# Editing an antibody Fv against a DUF982 protein

The target is a DUF982 domain-containing protein from the Rhizobium/Agrobacterium group.

Target sequence: MQIIWDKPVAAGEKLIFGPLEARRFLSEWPGMKGMNFAAADACVLRALDRRSSPDEARELFEIFLATGERTPDTDYKLAG

Starting Fv, numbered sequentially along each chain: VH: QVQLKQSDAELVKPGASVKISCKASGYTVTSFFLHWVKQKPEQGLDWIGYIDFKNGDTKYNEKFKDKVTLTADKSSSTASMHLNSLTSEDSAVYFCKRGYGIRDYWGQGTTLTVSS VL: DILMTQSHKFMSTSVGDRVSITCKASQDIKDFLAWYQQKPGRSPKVLIYSAYFRRTGVPDRFTGSGSGTDFTLTISNVQSEDLTDYFCQQDYGLPSTFGVGTKLELK

Computed backbone of the complex, before any changes:
């Protein structure tokens, strides 16, 4: 059975209903694959394997979408 | 801010049972699994399992399934690990932790000493 | 289970040096590798996740590299506070497993 989020996530004109669709979206992503991409991609895969909660994956996916066209996000820069 | 506060150190006798608790605050507890990790002195770490606060679902490392029972109380944001039939091999520091990577947070650890 | 091997339990270095700590997985884990630092009596602290990325607040002298089975944590310009324990963790499969650690000591 496919894991479905309580609320879908809007990715431009697309609605993403769960981690499987998010994984497909991330696999086709043509832009920068920085820290936010890496966090979302890993957590989506963990959620599909039931190693992380689907809600955590949705949160990270939303963060990635909010920052996905940028060079690495300052929120994840390691210069403290 | 995210905080995982664990119960105090325990000194117990072989054969007894013990409960170690982890109270979570500063985040939506139903959005993350809570993991448990064992660290023996001078040794590496072992992943014990996790519990989902949302529905009580658990997964266990096969190595611990007959030793450990995980529970969670969503209303108090508190997870508990129950260890049974204690032996000296169970003496360790036990951690609760949340998430991975950018969401990784650990409790302070609870030292369990099993001594006759 | 996926075995994570750190070949050196102890490594000696000096302040200002560059040191590399290695971790080898018993199977391909892609980039599902984290590096932790742990000081005595303290909880582990994630330094590097997804093999490459530093957690917020980790100094840039810590870098991660590798993928698949062979991974390296490199500490450039070692500081005295870096002389402690380091271990890797895979989160590619259940059970999640850890290396036994490498203790970095003053030479």
């Amino acid at each position: 059975m496919q894991i479905i989020w309580d609320k879908p996530v809007a990715a431009g004109e697309k609605l993403i209903f769960g981690p499987l669709e998010a994984r497909r979206f991330l696999s086709e992503w043509p832009g920068m694959k920085g820290m936010n991409f890496a966090a979302a991609d890993a957590c989506v895969l963990r959620a599909l394997d039931r190693r992380s909660s689907p809600d955590e994956a949705r949160e990270l996916f939303e963060i990635f979408l909010a920052t996905g066209e940028r060079t690495p996000d300052t929120d994840y820069k390691l210069a403290g | 801010q995210v905080q995982l506060k664990q119960s105090d150190a325990e000194l117990v006798k072989p054969g007894a049972s013990v409960k170690i608790s982890c109270k979570a605050s500063g985040y939506t507890v139903t959005s993350f699994f809570l993991h448990w990790v064992k660290q023996k002195p001078e040794q590496g770490l072992d992943w014990i399992g996790y519990i989902d606060f949302k529905n009580g679902d658990t997964k266990y490392n096969e190595k611990f399934k007959d030793k450990v029972t995980l529970t969670a109380d969503k209303s108090s944001s508190t997870a508990s690990m129950h260890l049974n039939s204690l032996t000296s091999e169970d003496s360790a520091v036990y951690f609760c932790k949340r998430g991975y990577g950018i969401r990784d947070y650990w409790g302070q650890g609870t030292t369990l000493t099993v001594s006759s | 289970d996926i075995l994570m091997t750190q070949s050196h339990k102890f490594m000696s270095t000096s302040v200002g040096d560059r040191v590399s700590i290695t971790c080898k997985a018993s199977q391909d884990i892609k980039d599902f590798l984290a590096w932790y630092q742990q000081k005595p009596g303290r909880s582990p602290k994630v330094l590097i996740y997804s093999a490459y990325f530093r957690r917020t607040g980790v100094p840039d002298r810590f870098t991660g590299s590798g993928s698949g089975t062979d991974f390296t944590l490199t500490i450039s310009n070692v500081q005295s506070e870096d002389l402690t324990d380091y271990f890797c963790q895979q989160d590619y499969g259940l059970p999640s497993t850890f290396g036994v650690g490498t203790k970095l000591e003053l030479k």

All structures here are computed, and the binding outcomes are judged from those models rather than measured.

## 1. What does VL F32Y + D91E do?

Result: Predicted binding is sharply reduced. In the starting design, our first baseline, VL Phe32 in CDR-L1 rests against the target's Ala42 and Leu45. VL Asp91 in CDR-L3 forms a salt bridge with target Arg46 and a backbone hydrogen bond to target Arg51.

The variant cannot be docked with confidence. Tyrosine brings a hydroxyl to a nonpolar patch, and glutamate keeps the charge but holds it farther out. Either could spoil a close fit.

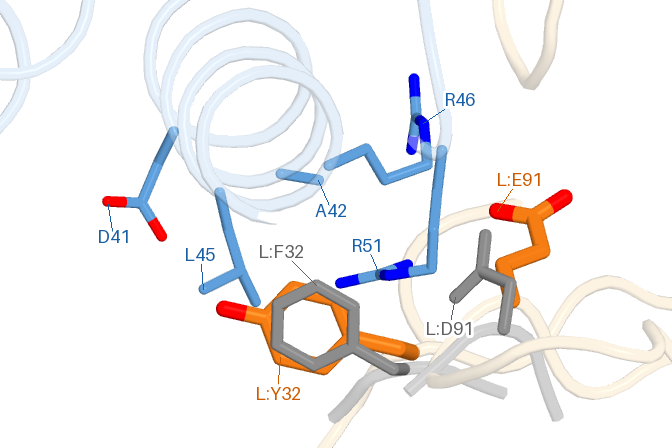
VL F32Y + D91E near target Ala42, Leu45, Arg46 and Arg51, with old side chains in gray, new ones in orange and target residues in blue. Dashes in these pictures mark polar contacts in a single prediction; the description keeps to bonds found in a majority of the models.

## 2. How does VL F32V fare?

Result: This variant is expected to be a much weaker binder. With the ring over target Ala42 and Leu45 gone, no reliable pose emerges. Valine is hydrophobic too, but short and branched, which suggests that this helical patch needs the reach and broad face of phenylalanine.

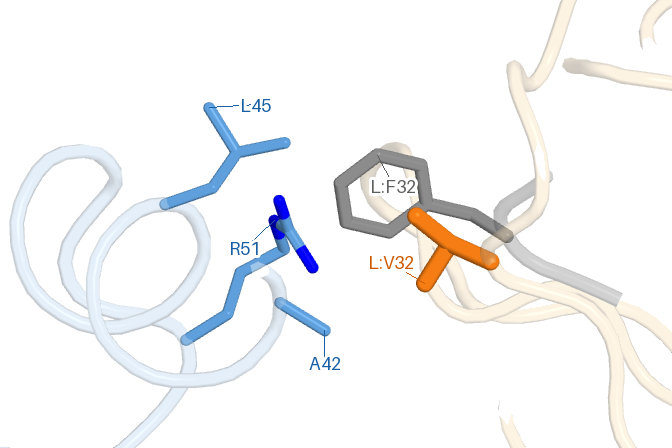
VL F32V beside target Ala42, Leu45 and Arg51.

## 3. What happens with VL Y92L?

Result: Predicted binding is essentially unchanged. VL Tyr92 in CDR-L3 makes a backbone hydrogen bond to target Arg51, and leucine makes the same one. A main-chain bond can survive a change of side chain, so the ring appears dispensable. The baseline keeps tyrosine.

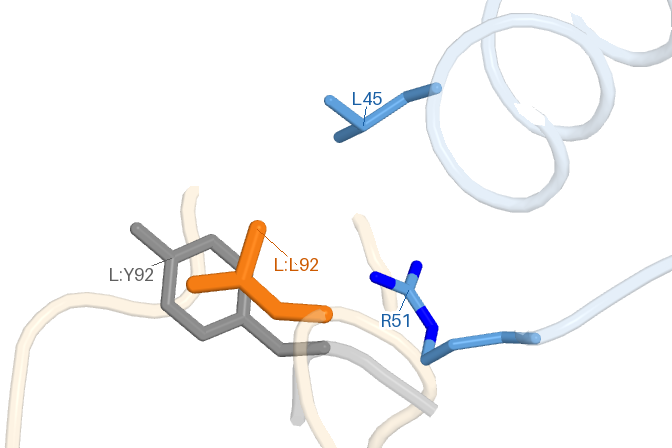
VL Y92L beside target Leu45 and Arg51.

## 4. What is the effect of VH T30F + VL F53K?

Result: The pair is predicted to diminish binding severely. VH Thr30 in CDR-H1 only grazes target Asp55, while VL Phe53 in CDR-L2 lies against target Gly34, Met35 and Ala38. The variant has no dependable pose.

A charged lysine is plausibly a poor cover for that nonpolar patch, but the bulky new ring at VH position 30 could also be responsible.

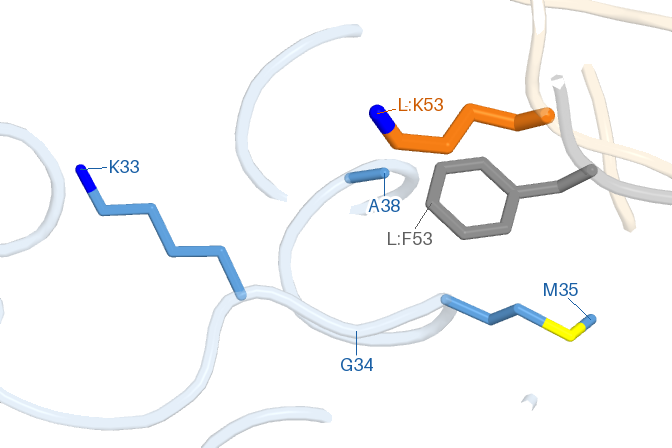
VL F53K near target Gly34, Met35 and Ala38.

## 5. Where does VH G99K + I102N lead?

Result: Predicted binding is reduced. Both edits fall in CDR-H3, where VH Gly99 sits at the edge of target Glu56 and VH Ile102 makes hydrophobic contact with target Ala39 and Leu60. The model cannot place the variant confidently.

Lysine might seem a good partner for Glu56, but replacing glycine adds bulk and restricts the loop's shape. Asparagine, meanwhile, puts a polar amide into a greasy site. Either may explain the loss.

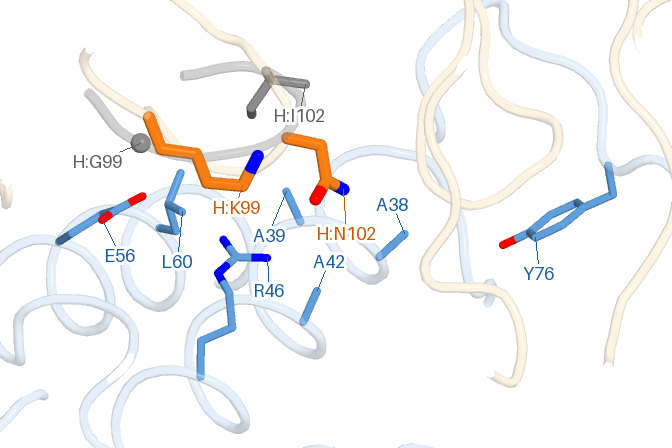
VH G99K + I102N with target residues including Ala39, Glu56 and Leu60.

## 6. What does VL G93S change?

Result: Predicted binding stays about the same. VL Gly93 in CDR-L3 merely brushes target Arg51, as does the serine. There seems to be room for a small side chain, though it finds no new partner. The baseline stays as it is.

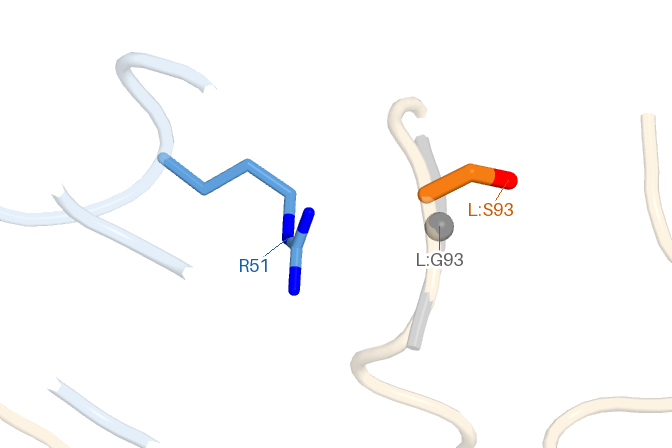
VL G93S beside target Arg51.

## 7. How does VL R55H play out?

Result: The edit is predicted to boost binding. Neither arginine nor histidine at this CDR-L2 position holds steady contact with the target, so the contacts do not explain the gain. Shedding a positive charge or subtly reshaping the loop might help indirectly. VL His55 joins the baseline.

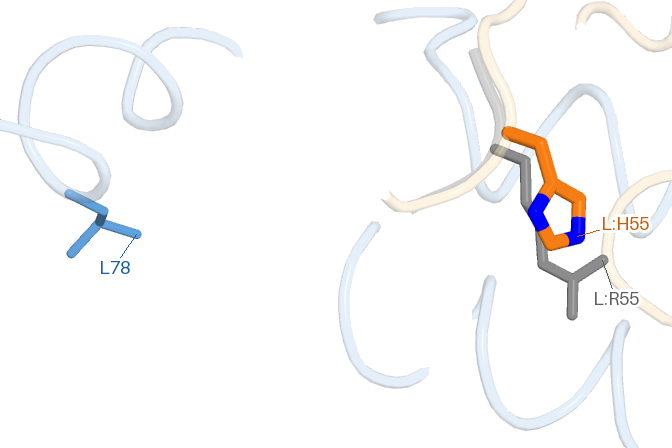
VL R55H shown with target Leu78.

## 8. What comes of VL D91N?

Result: Predicted binding is greatly reduced. The baseline's VL Asp91 pairs with target Arg46 and hydrogen-bonds through the backbone to target Arg51, whereas the variant yields no trustworthy pose.

Asparagine is nearly the same size as aspartate but has no charge. This single edit therefore points to the salt bridge as an anchor of the interface.

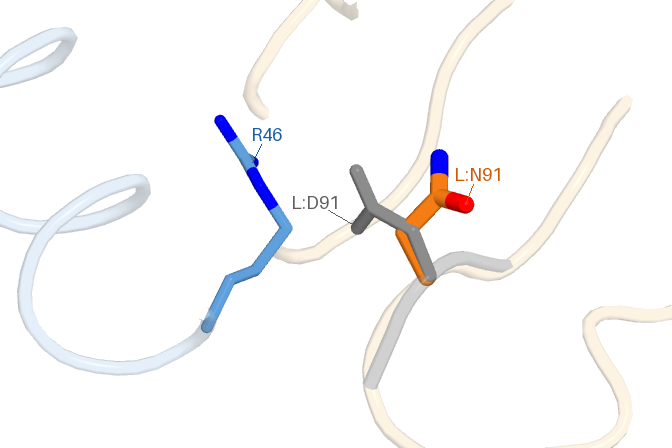
VL D91N and target Arg46, with the variant laid onto the earlier design's pose.

## 9. What about VL D91H + Y92P?

Result: A far weaker binder is expected. The links from these CDR-L3 positions to target Arg46 and Arg51 disappear, and the Fv adopts a different pose. VL His91 now lies against target Phe17, and VL Pro92 forms a main-chain hydrogen bond with target Leu15.

Histidine removes the negative charge, while proline constrains the backbone. Both could plausibly dislodge the loop, and the new contacts do not appear to compensate.

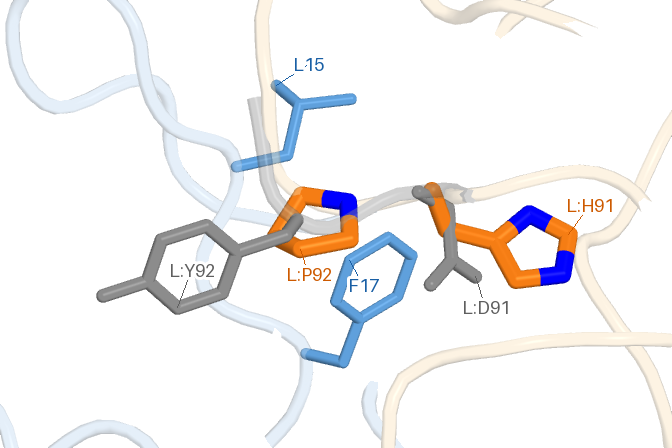
VL D91H + Y92P near target Leu15 and Phe17, with the old binder laid onto the new pose.

## 10. How does VL Y52A + G93S compare?

Result: Predicted binding is improved. VL position 52 in CDR-L2 has no lasting target contact as either tyrosine or alanine, and VL Ser93 skims target Arg51 just as glycine did.

G93S alone made little difference on an earlier baseline, which hints that Y52A matters here. It is never tested alone, however, and the contacts offer no explanation. Both edits carry forward.

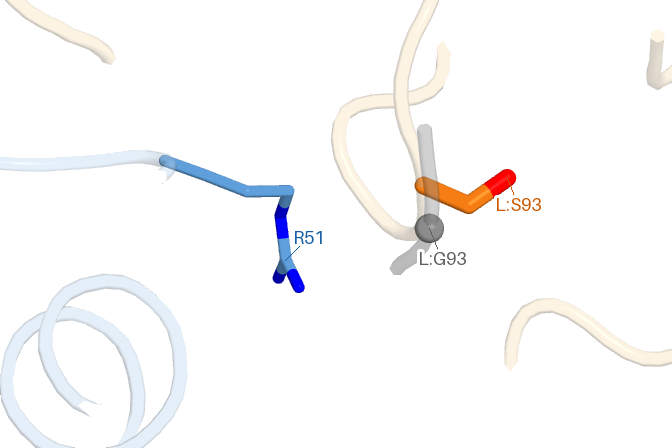
VL G93S next to target Arg51.

## 11. What follows from VH R103L?

Result: This edit is predicted to diminish binding. In the current baseline, VH Arg103 in CDR-H3 forms a salt bridge with target Glu59. Leucine gives that up and settles against target Glu56 and Leu60.

Other contacts shift too. VH Ser31 gains a hydrogen bond to target Asp55, and VH Phe33 gains a backbone bond to target Glu56. But Ser31 loses its own main-chain bond to Glu56, and VH Lys54 loses a salt bridge with target Asp6. On balance, this acidic stretch seems to prefer a positive partner to extra hydrophobic packing.

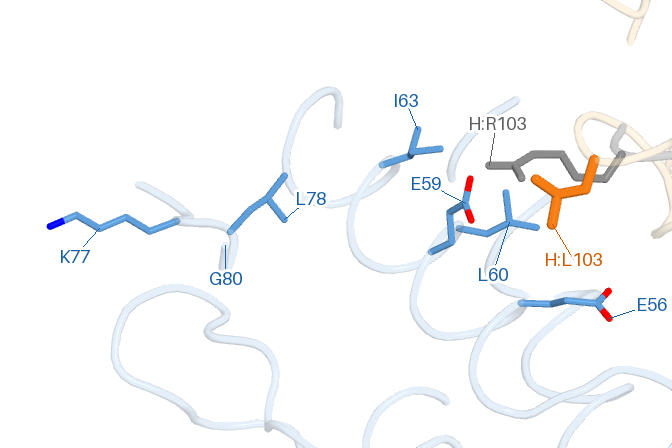
VH R103L among target residues including Glu56, Glu59 and Leu60.

## 12. What does VH T30R + VL D91H do?

Result: Predicted binding is drastically reduced. In the baseline, VH Thr30 lightly touches target Ser53 and Asp55, and VL Asp91 engages target Arg46 and Arg51. No convincing pose is found for the variant.

Arginine could in principle pair with Asp55, but its effect cannot be separated out. Losing the aspartate is the likelier cause, since every variant that replaces it fares much worse.

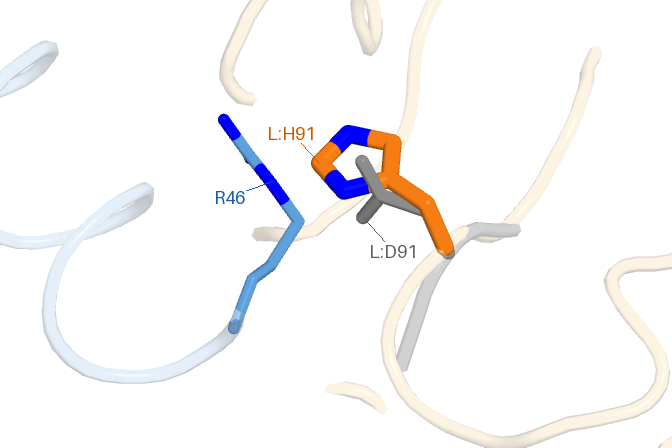
VL D91H and target Arg46, with the variant laid onto the earlier design's pose.

## 13. How does VH Y50T + VL Y92I fare?

Result: The variant is expected to be a much weaker binder. VH Tyr50 in CDR-H2 leans on target Arg50 and hydrogen-bonds to its backbone, while the shorter threonine makes no steady contact. VL Ile92 preserves the backbone bond to target Arg51.

Elsewhere, VH Ser31 gains a hydrogen bond to target Asp55 and VH Lys59 gains one to the backbone of target Asp49, while VH Lys54 lets go of target Asp6. Because leucine was tolerated at VL position 92, Y50T is the stronger suspect, though neither edit is isolated.

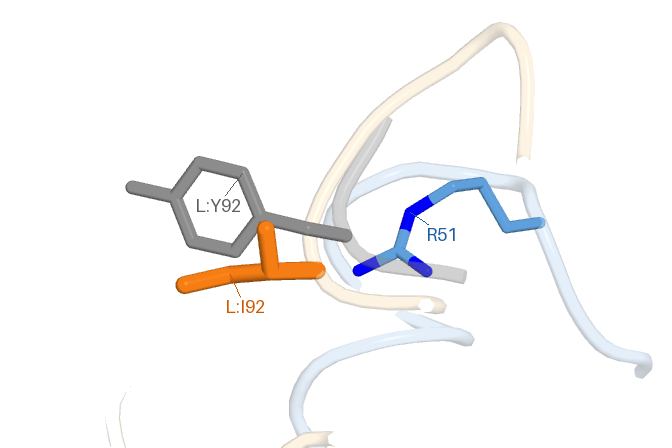
VL Y92I beside target Arg51.

## 14. What happens with VH Y100N?

Result: Predicted binding is strongly reduced. VH Tyr100 in CDR-H3 packs against target Arg46, which asparagine hardly reaches. New packing appears between VH Phe32 and target Glu59, and between VH Ile102 and target Ala42 and Cys43, without making up the difference.

An aromatic ring offers a broad surface to arginine's long chain and flat charged tip. Arg46 thus seems to need that support as well as an acidic partner.

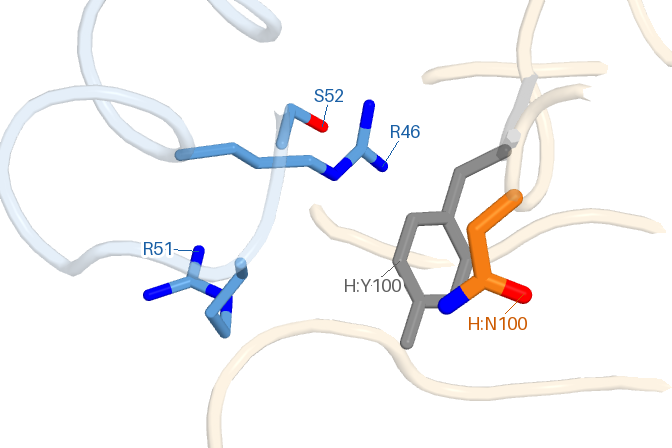
VH Y100N near target Arg46, Arg51 and Ser52.

## 15. What is the effect of VL S50D + Y92N?

Result: Together these edits are predicted to boost binding. VL Ser50 in CDR-L2 has only glancing contact with target Ala38 and Ala42, whereas aspartate forms a salt bridge with target Arg46. VL Asn92 retains the backbone bond to target Arg51. VH Ser31 also gains packing against target Asp55, and VL Phe53 slips off target Gly34.

The added charge pairing is the most plausible source of the gain, although the edits are only tested together. Both enter the baseline.

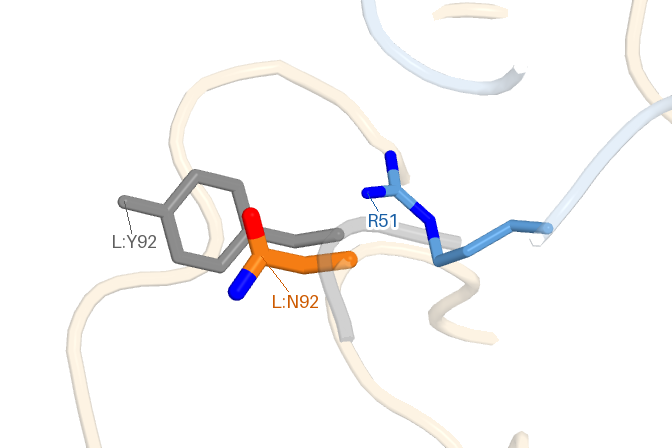
VL Y92N beside target Arg51.

## 16. What does VL F53Y change?

Result: Predicted binding is about level with the baseline. VL Phe53 now rests on target Ala38, and tyrosine keeps that contact while also reaching target Met35. Either ring seems to serve, and the additional contact brings no clear benefit. Phenylalanine stays.

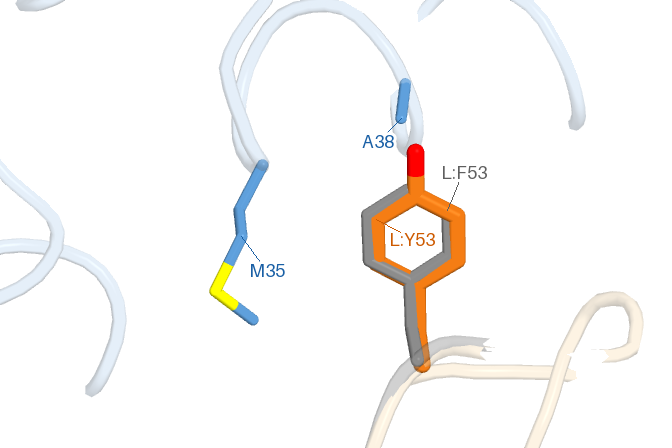
VL F53Y beside target Met35 and Ala38.

## The final design and what the target wants

The best design is variant 15, carrying VL S50D + Y52A + R55H + Y92N + G93S with VH unchanged. It has a confidently modelled interface and is expected to be a much stronger binder than the start.

Final sequences: VH: QVQLKQSDAELVKPGASVKISCKASGYTVTSFFLHWVKQKPEQGLDWIGYIDFKNGDTKYNEKFKDKVTLTADKSSSTASMHLNSLTSEDSAVYFCKRGYGIRDYWGQGTTLTVSS VL: DILMTQSHKFMSTSVGDRVSITCKASQDIKDFLAWYQQKPGRSPKVLIYDAAFRHTGVPDRFTGSGSGTDFTLTISNVQSEDLTDYFCQQDNSLPSTFGVGTKLELK

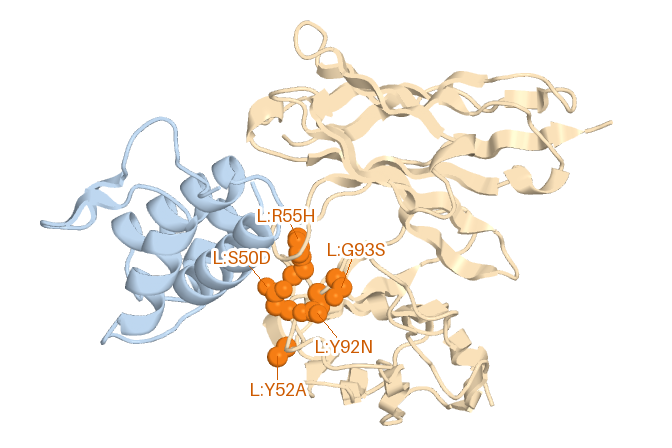
The final complex, with the target in pale blue, the binder in pale orange and side chains that differ from the start as orange spheres.

Above all, the predictions favor surrounding target Arg46 with acidic and aromatic partners: VL Asp91, VL Asp50 and VH Tyr100. Next to them, VL Phe32 supplies a broad hydrophobic ring for target Ala42 and Leu45, and either phenylalanine or tyrosine at VL position 53 covers target Ala38.

The target's loop from Arg50 to Ser53 is met by VH Phe33, VH Tyr50 and VL Leu94, along with backbone hydrogen bonds from CDR-L3. VL position 92 keeps its bond as tyrosine, leucine, isoleucine or asparagine, and position 93 accepts glycine or serine.

On the target's acidic side, the models favor positive residues, with VH Arg103 facing Glu59 and VH Lys54 facing Asp6 and Asp55. VH Ile102 provides a hydrophobic contact, which in the final model is with target Leu78 and Ala79. VL His55 and Ala52 accompany predicted gains without steady target contact, so positions beside the interface also deserve attention.

The predictions argue most clearly against neutralizing VL Asp91, shrinking VL Phe32 or VH Tyr100, and trading the charge of VH Arg103 for a hydrophobic side chain. Paired edits add more tentative warnings against shortening VH Tyr50, making VH Ile102 polar, and placing lysine at VL position 53 or proline at VL position 92.